The target is Arabidopsis thaliana ADP-ribosylation factor GTPase-activating protein AGD1, or the portion of it given here: MHFAKLDDSPMFRQQMQSMEESAELLRLRCLRFYKGCRKYTEGLGEGYDADIGFVNALESFGGGHNDPVCVAFGGPVMTKFTIALREIGTYKEVLRSQVEHMLSDRLLQFVNGDVHEVKEARKRFDKATITYDQAREKYLSLRKSTRLDVAATIEEDLHSARTTFEQARFHLVSALSNAESKKRFEFLEAVSGTMDAHLRFFKQGYELLHQMEPFINQVLAYAHQ

The starting binder is an antibody Fv: VH: EVQLQESGPGLVKPSETLSLTCTVSGGSISDYHITWIRQPPGKGLEWMGTIYTSGHTAYNTAVQSRVTISVDTSKNQFSLKLSSVTAADTAVYYCARHYTDSSGAFDIWGQGTMVTVSS VL: DIVMTQTPLSLSVTPGQPASISCRSSQSLLFSSGKTYLEWYLQKPGQSPQLLIYKVSNRFSGVPDRFSGSGSGTDFTLKISRVEAEDVGVYYCMQYIEVPYTFGQGTKLEIK

This is the structural model for those sequences.
Amino acid sequence: MHFAKLDDSPMFRQQMQSMEESAELLRLRCLRFYKGCRKYTEGLGEGYDADIGFVNALESFGGGHNDPVCVAFGGPVMTKFTIALREIGTYKEVLRSQVEHMLSDRLLQFVNGDVHEVKEARKRFDKATITYDQAREKYLSLRKSTRLDVAATIEEDLHSARTTFEQARFHLVSALSNAESKKRFEFLEAVSGTMDAHLRFFKQGYELLHQMEPFINQVLAYAHQ
Amino acid sequence: EVQLQESGPGLVKPSETLSLTCTVSGGSISDYHITWIRQPPGKGLEWMGTIYTSGHTAYNTAVQSRVTISVDTSKNQFSLKLSSVTAADTAVYYCARHYTDSSGAFDIWGQGTMVTVSS
Amino acid sequence: DIVMTQTPLSLSVTPGQPASISCRSSQSLLFSSGKTYLEWYLQKPGQSPQLLIYKVSNRFSGVPDRFSGSGSGTDFTLKISRVEAEDVGVYYCMQYIEVPYTFGQGTKLEIK
């Protein structure tokens, strides 16, 4: 995707307007997706806090006490379990952070950053267009009888207004090109990266517990005795 | 030299979707906009819509609820789909190259393809 | 929508004589750059339209110099200084300053 010509023309402005409308529709969809993603990462964070609370309660029940019940639960078995549970919690926090950075932050940047910049650039372009049109009308209304100093000021104002107009026009093109580049490139990458983050979370959890499986079976066999 | 060629079925039943293809030869599809224009028998020309080099579109408000213009860059092809057709959609359909400042708006046209909507 | 009005709708001309076609737009076709976005097309019998004049007065490549365009704002004219048999067809003016792009009704040129 690209602009075929950058010269100012009706077709150029119509293409820009079409790109702006497309970006706004996508912004609304991204905003809804961001809200879902934020709720998910908040849930992971609350789940992590709950995991830590559970492990702390288990440690307090079994650790550091001479009560016969607490001694039964405070030994090496419970220590191994609480260490593993803390590590699983750590994996969940890594997942939360990865989803936030890979997806949630990128969605918010598109909504509040990239599309916002398009809207601000449009406002500056519209203002610069009005100023340029006005300066041009004054210049075209010059008469041979117009004082030389007044004519010179009108010509300087026209030159300044044209420069500002072209700067605003190219800035709007740049903002639109940036937003287009991000929608084609970043969303597939972000969602795919989020799926990979989930894969790694479950793999780490499985590998940790799989290494503990003989020990778990040993303890279960002893308890059934 | 750039050439445009329309193709599609000559007959479409009412309420169905008209589907046409414009194939570009002798040039790169990325360098210009493509426009669809139609002409009912014995009548004038009507702009239907334009697809820009960015892939974005603008449509005539008269047909915007029913028309879709798209591009397949791998085939150097543009397409026009017009849904829910009636006898009023019977026309010759043209694709044209649209360029704004150096050689005019529609400097290259396809030969046109006649589509009849049979009641 | 900008309405494009052509006069006359039909024109019969003796070969070698001049012809003139008028096009009036419901709004100015002048863009802020100073350019005017009015074009003329000829559709010969059984053919696709072909571009004659772009931006009011610029002859497209290969168009004979007997064709000329003029006008400004809302009033435009296509002139053929000496009509030839190959000039038979329907002439359209068209604006593309804003969507929807619109054409005049057409002027049919015939040889007497």

The site centers on a helix running through P10, M11, R13, Q14, Q15, S18 and M19, together with the loop before it. The heavy chain mainly meets M11 to M19, and the light chain D8 to Q14. Binder residues carry the prefix H: (heavy) or L: (light), target residues carry none, and numbering is sequential along each chain.

All structures and binding effects here, however plausible, are computed rather than measured. Each mutant is built on and compared with the reference, the best design so far.

## Mutant 1: H:H56->S/L:V99->S

H:H56 rests against S18 and M19 and hydrogen-bonds to E180, while L:V99 touches Q14. Relative to the reference, this mutant is predicted to bind worse.

H:S56 keeps only the S18 contact, and L:S99 hardly reaches Q14. The smaller side chains likely cover too little of the helix, though either mutation could be responsible. Both are dropped.

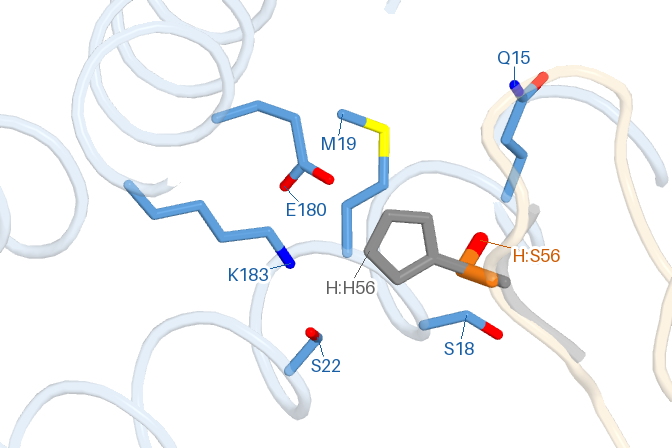
H:H56->S is shown with the old side chain in gray, the new one in orange and target residues, including S18, M19 and E180, in blue. Here and below, any dashes link polar atoms that lie close in one sampled model; the text goes by what most predictions agree on, which may be fewer bonds.

## Mutant 2: H:Y99->Q

H:Y99, in CDR-H3, has no stable contact with the target. With glutamine in place, the binder is predicted to roughly match the reference.

H:Q99 only grazes M11, suggesting that neither side chain contributes much. The reference stays.

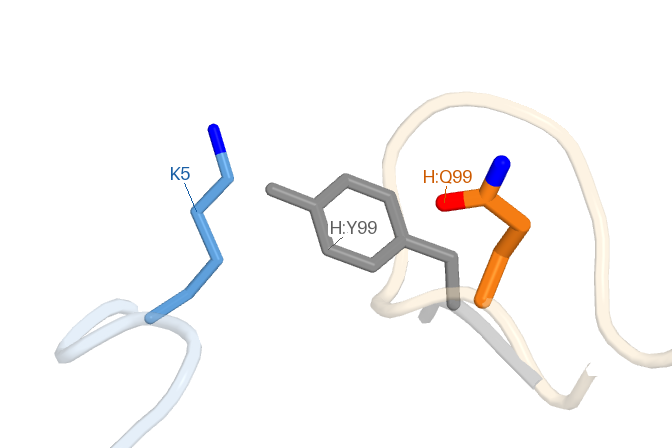
H:Y99->Q is shown with target K5.

## Mutant 3: H:Y52->M/L:V99->F

H:Y52, in CDR-H2, lies across Q14, Q15 and S18, and L:V99 meets Q14 from CDR-L3. The mutant's modelled complex is less tight than the reference's.

Both new side chains reach M11, but H:M52 gives up S18, and the backbone hydrogen bonds from H:T57 to S18 and from L:I97 to Q14 disappear. The new greasy contacts may not repay these losses. Neither mutation is kept.

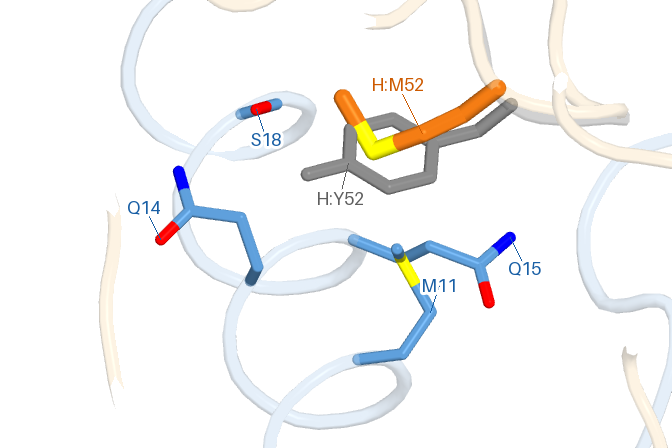
H:Y52->M is shown with target M11, Q14, Q15 and S18.

## Mutant 4: H:A58->N/L:V99->L

H:A58, in CDR-H2, makes no lasting contact, while L:V99 leans on Q14. The predicted verdict on binding: improved.

H:N58 hydrogen-bonds to the backbone of Q14, and L:L99 still rests on that residue, with no contacts lost elsewhere. The amide may add an anchor and the leucine a snugger fit, but their shares cannot be separated. This mutant becomes the reference.

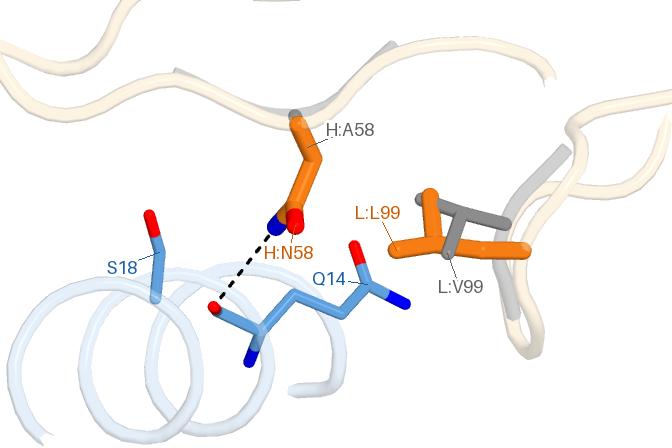
H:A58->N/L:V99->L is shown with target Q14 and S18.

## Mutant 5: L:F31->I

L:F31, in CDR-L1, covers D8, S9, P10 and R13. The mutation is expected to leave binding about as it is.

L:I31 touches only P10, while the heavy chain picks up contacts with M1, H2 and Q15. Those gains may compensate, or hydrophobic cover of P10 may be what matters most here. Phenylalanine stays.

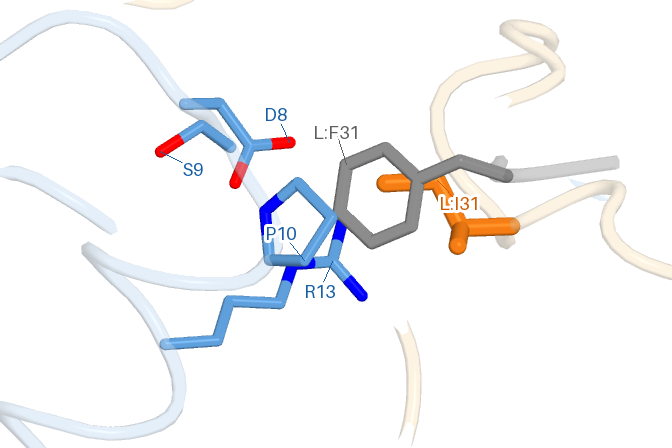
L:F31->I is shown with target D8, S9, P10 and R13.

## Mutant 6: L:L99->E

L:L99 sits against Q14. Relative to the reference, the glutamate mutant is predicted to bind far worse.

No reliable bound arrangement emerges, so contacts cannot explain the result. One possibility is that burying a carboxylate costs it its surrounding water without supplying a partner charge. Leucine stays.

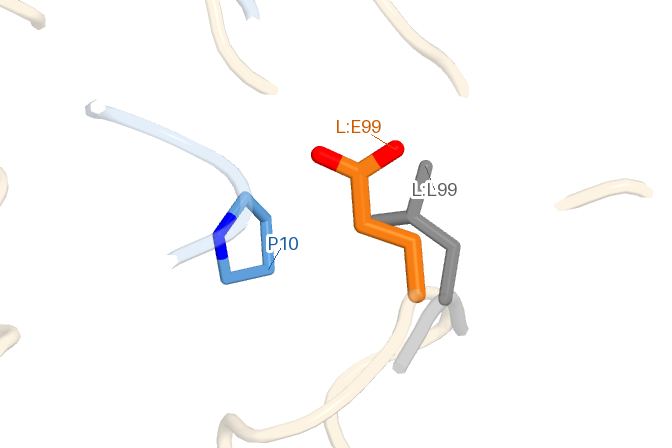
L:L99->E is shown with target P10, the old binder laid onto the new pose.

## Mutant 7: H:N58->A/L:Y37->H

H:N58 bonds to the Q14 backbone, and L:Y37, in CDR-L1, lies against P10. With both mutations in place, the binder is predicted to fall far short of the reference.

Its placement on the target is too uncertain to read contacts from. Earlier designs dock with H:A58, which casts suspicion on the smaller, more polar ring at L:37, though that mutation is not tested alone. Both are dropped.

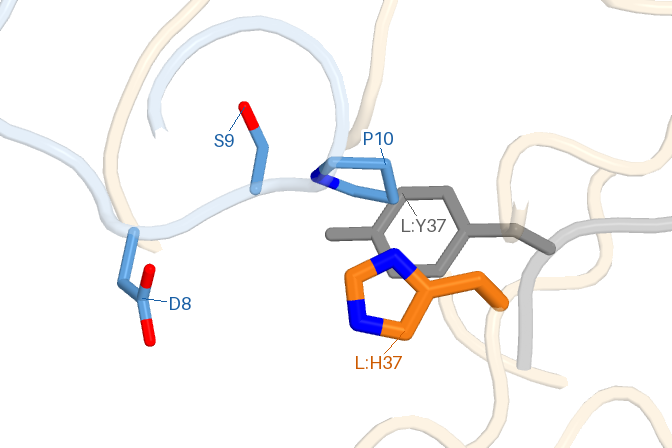
L:Y37->H is shown with target D8, S9 and P10.

## Mutant 8: H:H56->N

H:H56, in CDR-H2, touches S18 and M19 and bonds to E180. The complex with the asparagine mutant is computed to be less tight than with the reference.

H:N56 keeps S18 and M19 but bonds to S22 instead. Nearby, H:Y52 loses Q14 and H:S54 loses its bond to Q15, so the loop may sit less well. The reference is unchanged.

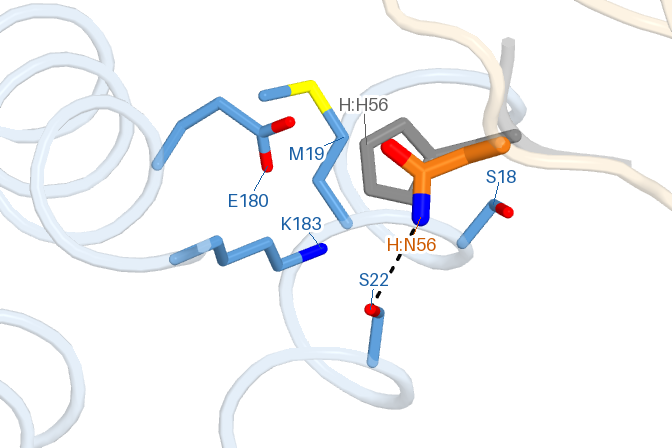
H:H56->N is shown with target S18, M19, S22 and E180.

## Mutant 9: H:H56->T

The same histidine, with its contacts to S18, M19 and E180, now becomes threonine. The predicted verdict on binding: slightly improved.

H:T56 lies against S18 and M19 and hydrogen-bonds to S18, although H:T57 loses its backbone bond there. H:T53 gains a bond to Q15, and H:S54 reaches M19. Threonine's hydroxyl and methyl together may suit this half-polar, half-greasy patch, and the E180 bond appears dispensable. This mutant becomes the reference.

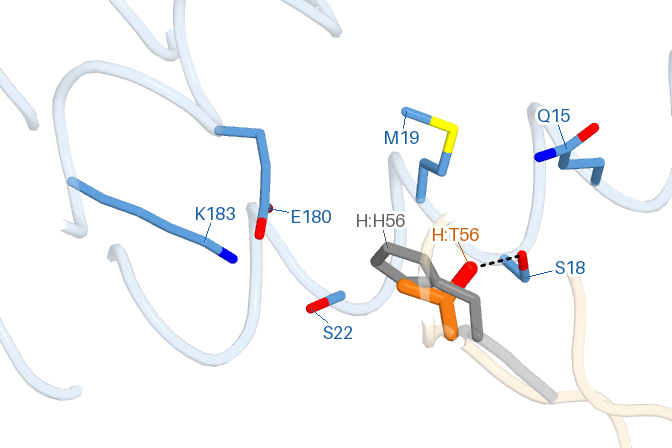
H:H56->T is shown with target Q15, S18, M19 and E180.

## Mutant 10: H:N58->Y

H:N58 holds the Q14 backbone through a hydrogen bond. Tyrosine is expected to weaken binding greatly.

H:Y58 bonds to Q14 and E21 and touches S18, yet H:H33 and H:Y52 lose M11, and H:T53 loses its bond to the backbone of target H2. The bulky ring may win its own contacts by displacing its neighbors. Asparagine stays.

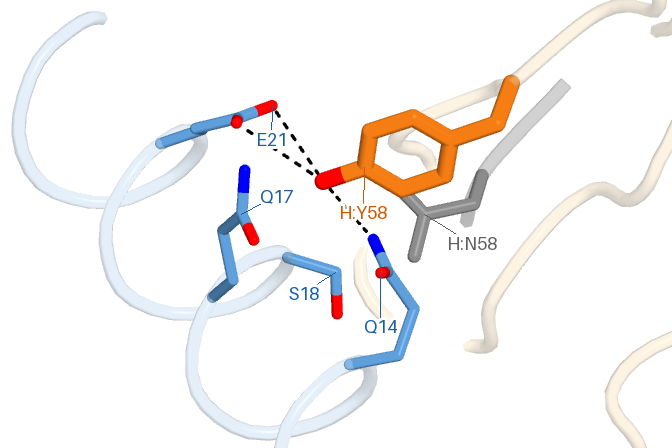
H:N58->Y is shown with target Q14, S18 and E21.

## Mutant 11: H:H33->Y/H:Y99->E

H:H33, in CDR-H1, touches M11, while H:Y99 has no regular partner on the target. With both mutations in place, the binder is predicted to outperform the reference.

H:Y33 presses against Q15 and hydrogen-bonds to it, whereas H:E99 merely brushes M11. H:D101 and L:Y37 gain contact with M11 as H:Y52 and L:Y101 lose it. Tyrosine's longer reach to Q15 is a plausible cause, but glutamate could also help by repositioning CDR-H3. Both pass into the new reference.

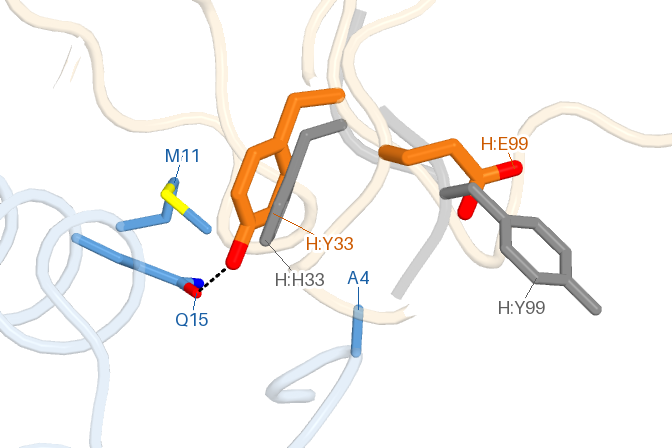
H:H33->Y/H:Y99->E is shown with target A4, M11 and Q15.

## Mutant 12: L:F31->R

L:F31 still spans D8, S9, P10 and R13. The modelled complex with arginine here is far less tight than the reference's.

L:R31 retains P10 but brings its positive charge close to R13. Since isoleucine also keeps only P10 without a clear penalty, repulsion and lost hydrophobic character are likelier causes than the narrower footprint. The mutation is dropped.

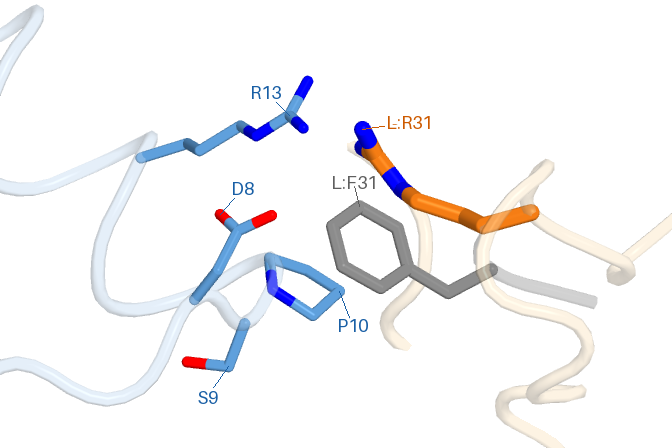
L:F31->R is shown with target D8, S9, P10 and R13.

## Mutant 13: H:Y52->T/H:S102->Q

H:Y52 covers Q14, Q15 and S18, while H:S102, in CDR-H3, scarcely meets K5. Relative to the reference, this mutant is predicted to bind far worse.

H:T52 keeps only Q15, and H:Q102 bonds to D7. The binder shifts, and H:T53 loses its bonds to H2, A4 and Q15. Removing the ring may unseat CDR-H2, or the new bond may favor a poorer position. Neither mutation is kept.

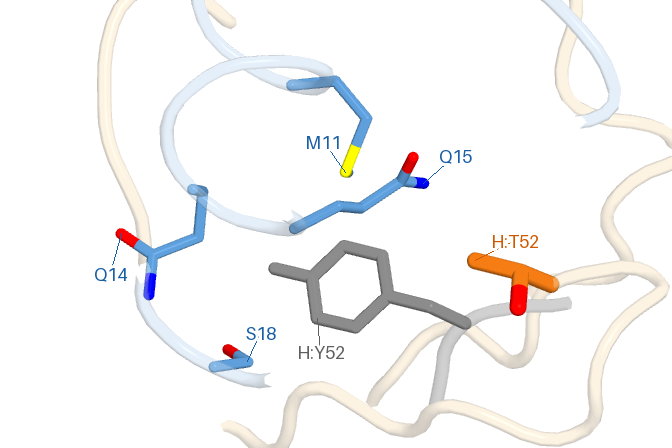
H:Y52->T is shown with target M11, Q14, Q15 and S18.

## Mutant 14: H:T100->Y/L:F31->T

H:T100, in CDR-H3, skims A4, K5 and M11, and L:F31 covers D8, S9, P10 and R13. The pair is expected to weaken binding sharply.

H:Y100 bonds to the K5 backbone and rests on K5 and M11, but L:T31 hardly reaches P10. Uncovering the proline is a likely cost, consistent with the other L:31 mutants, although the added bulk at H:100 may also contribute. The reference stays.

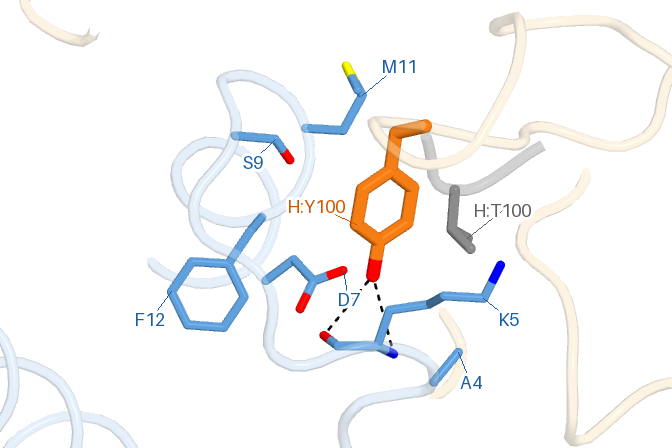
H:T100->Y is shown with target A4, K5, D7 and M11.

## What the predictions favor

The best design overall is mutant 11: VH: EVQLQESGPGLVKPSETLSLTCTVSGGSISDYYITWIRQPPGKGLEWMGTIYTSGTTNYNTAVQSRVTISVDTSKNQFSLKLSSVTAADTAVYYCARHETDSSGAFDIWGQGTMVTVSS VL: DIVMTQTPLSLSVTPGQPASISCRSSQSLLFSSGKTYLEWYLQKPGQSPQLLIYKVSNRFSGVPDRFSGSGSGTDFTLKISRVEAEDVGVYYCMQYIELPYTFGQGTKLEIK

It carries H:H33->Y/H:H56->T/H:A58->N/H:Y99->E/L:V99->L and is predicted to bind far better than the starting Fv, with moderate confidence in the modelled interface.

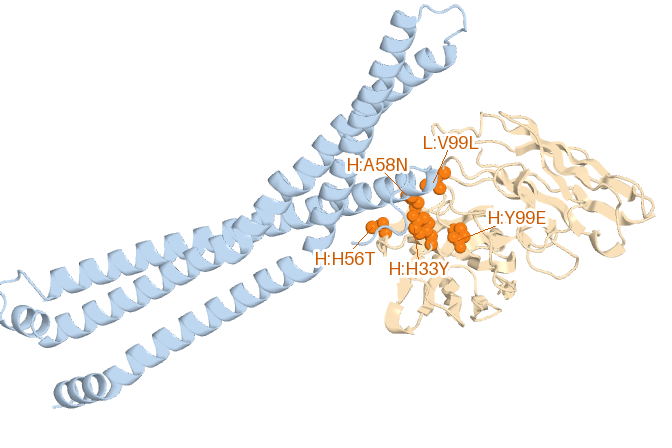
The final complex is shown with the target in pale blue, the binder in pale orange and the side chains that differ from the start as orange spheres.

Around P10 and M11, the predictions favor aromatic or hydrophobic cover: phenylalanine or isoleucine at L:31 and probably tyrosine at L:37, with L:Y96, H:H98 and H:D101 also meeting M11. At Q14, they favor a medium-sized hydrophobic residue such as leucine at L:99 and a compact hydrogen-bonding one such as asparagine at H:58, alongside L:Y101. From Q15 to M19, they favor side chains that combine packing surface with a hydroxyl: tyrosines at H:33 and H:52 and, by a small margin, threonine at H:56. H:T53 and H:S54 add bonds to Q15, and H:T53 also ties down the target's loop. The preferences at H:33, H:52 and L:37 rest on paired mutations and are less certain.

The predictions disfavor a positive charge beside R13, a negative charge at L:99, a bulky ring at H:58 and asparagine at H:56. They also caution against small polar replacements at L:31 and H:52, and against gaining a new contact at the cost of the surrounding interface.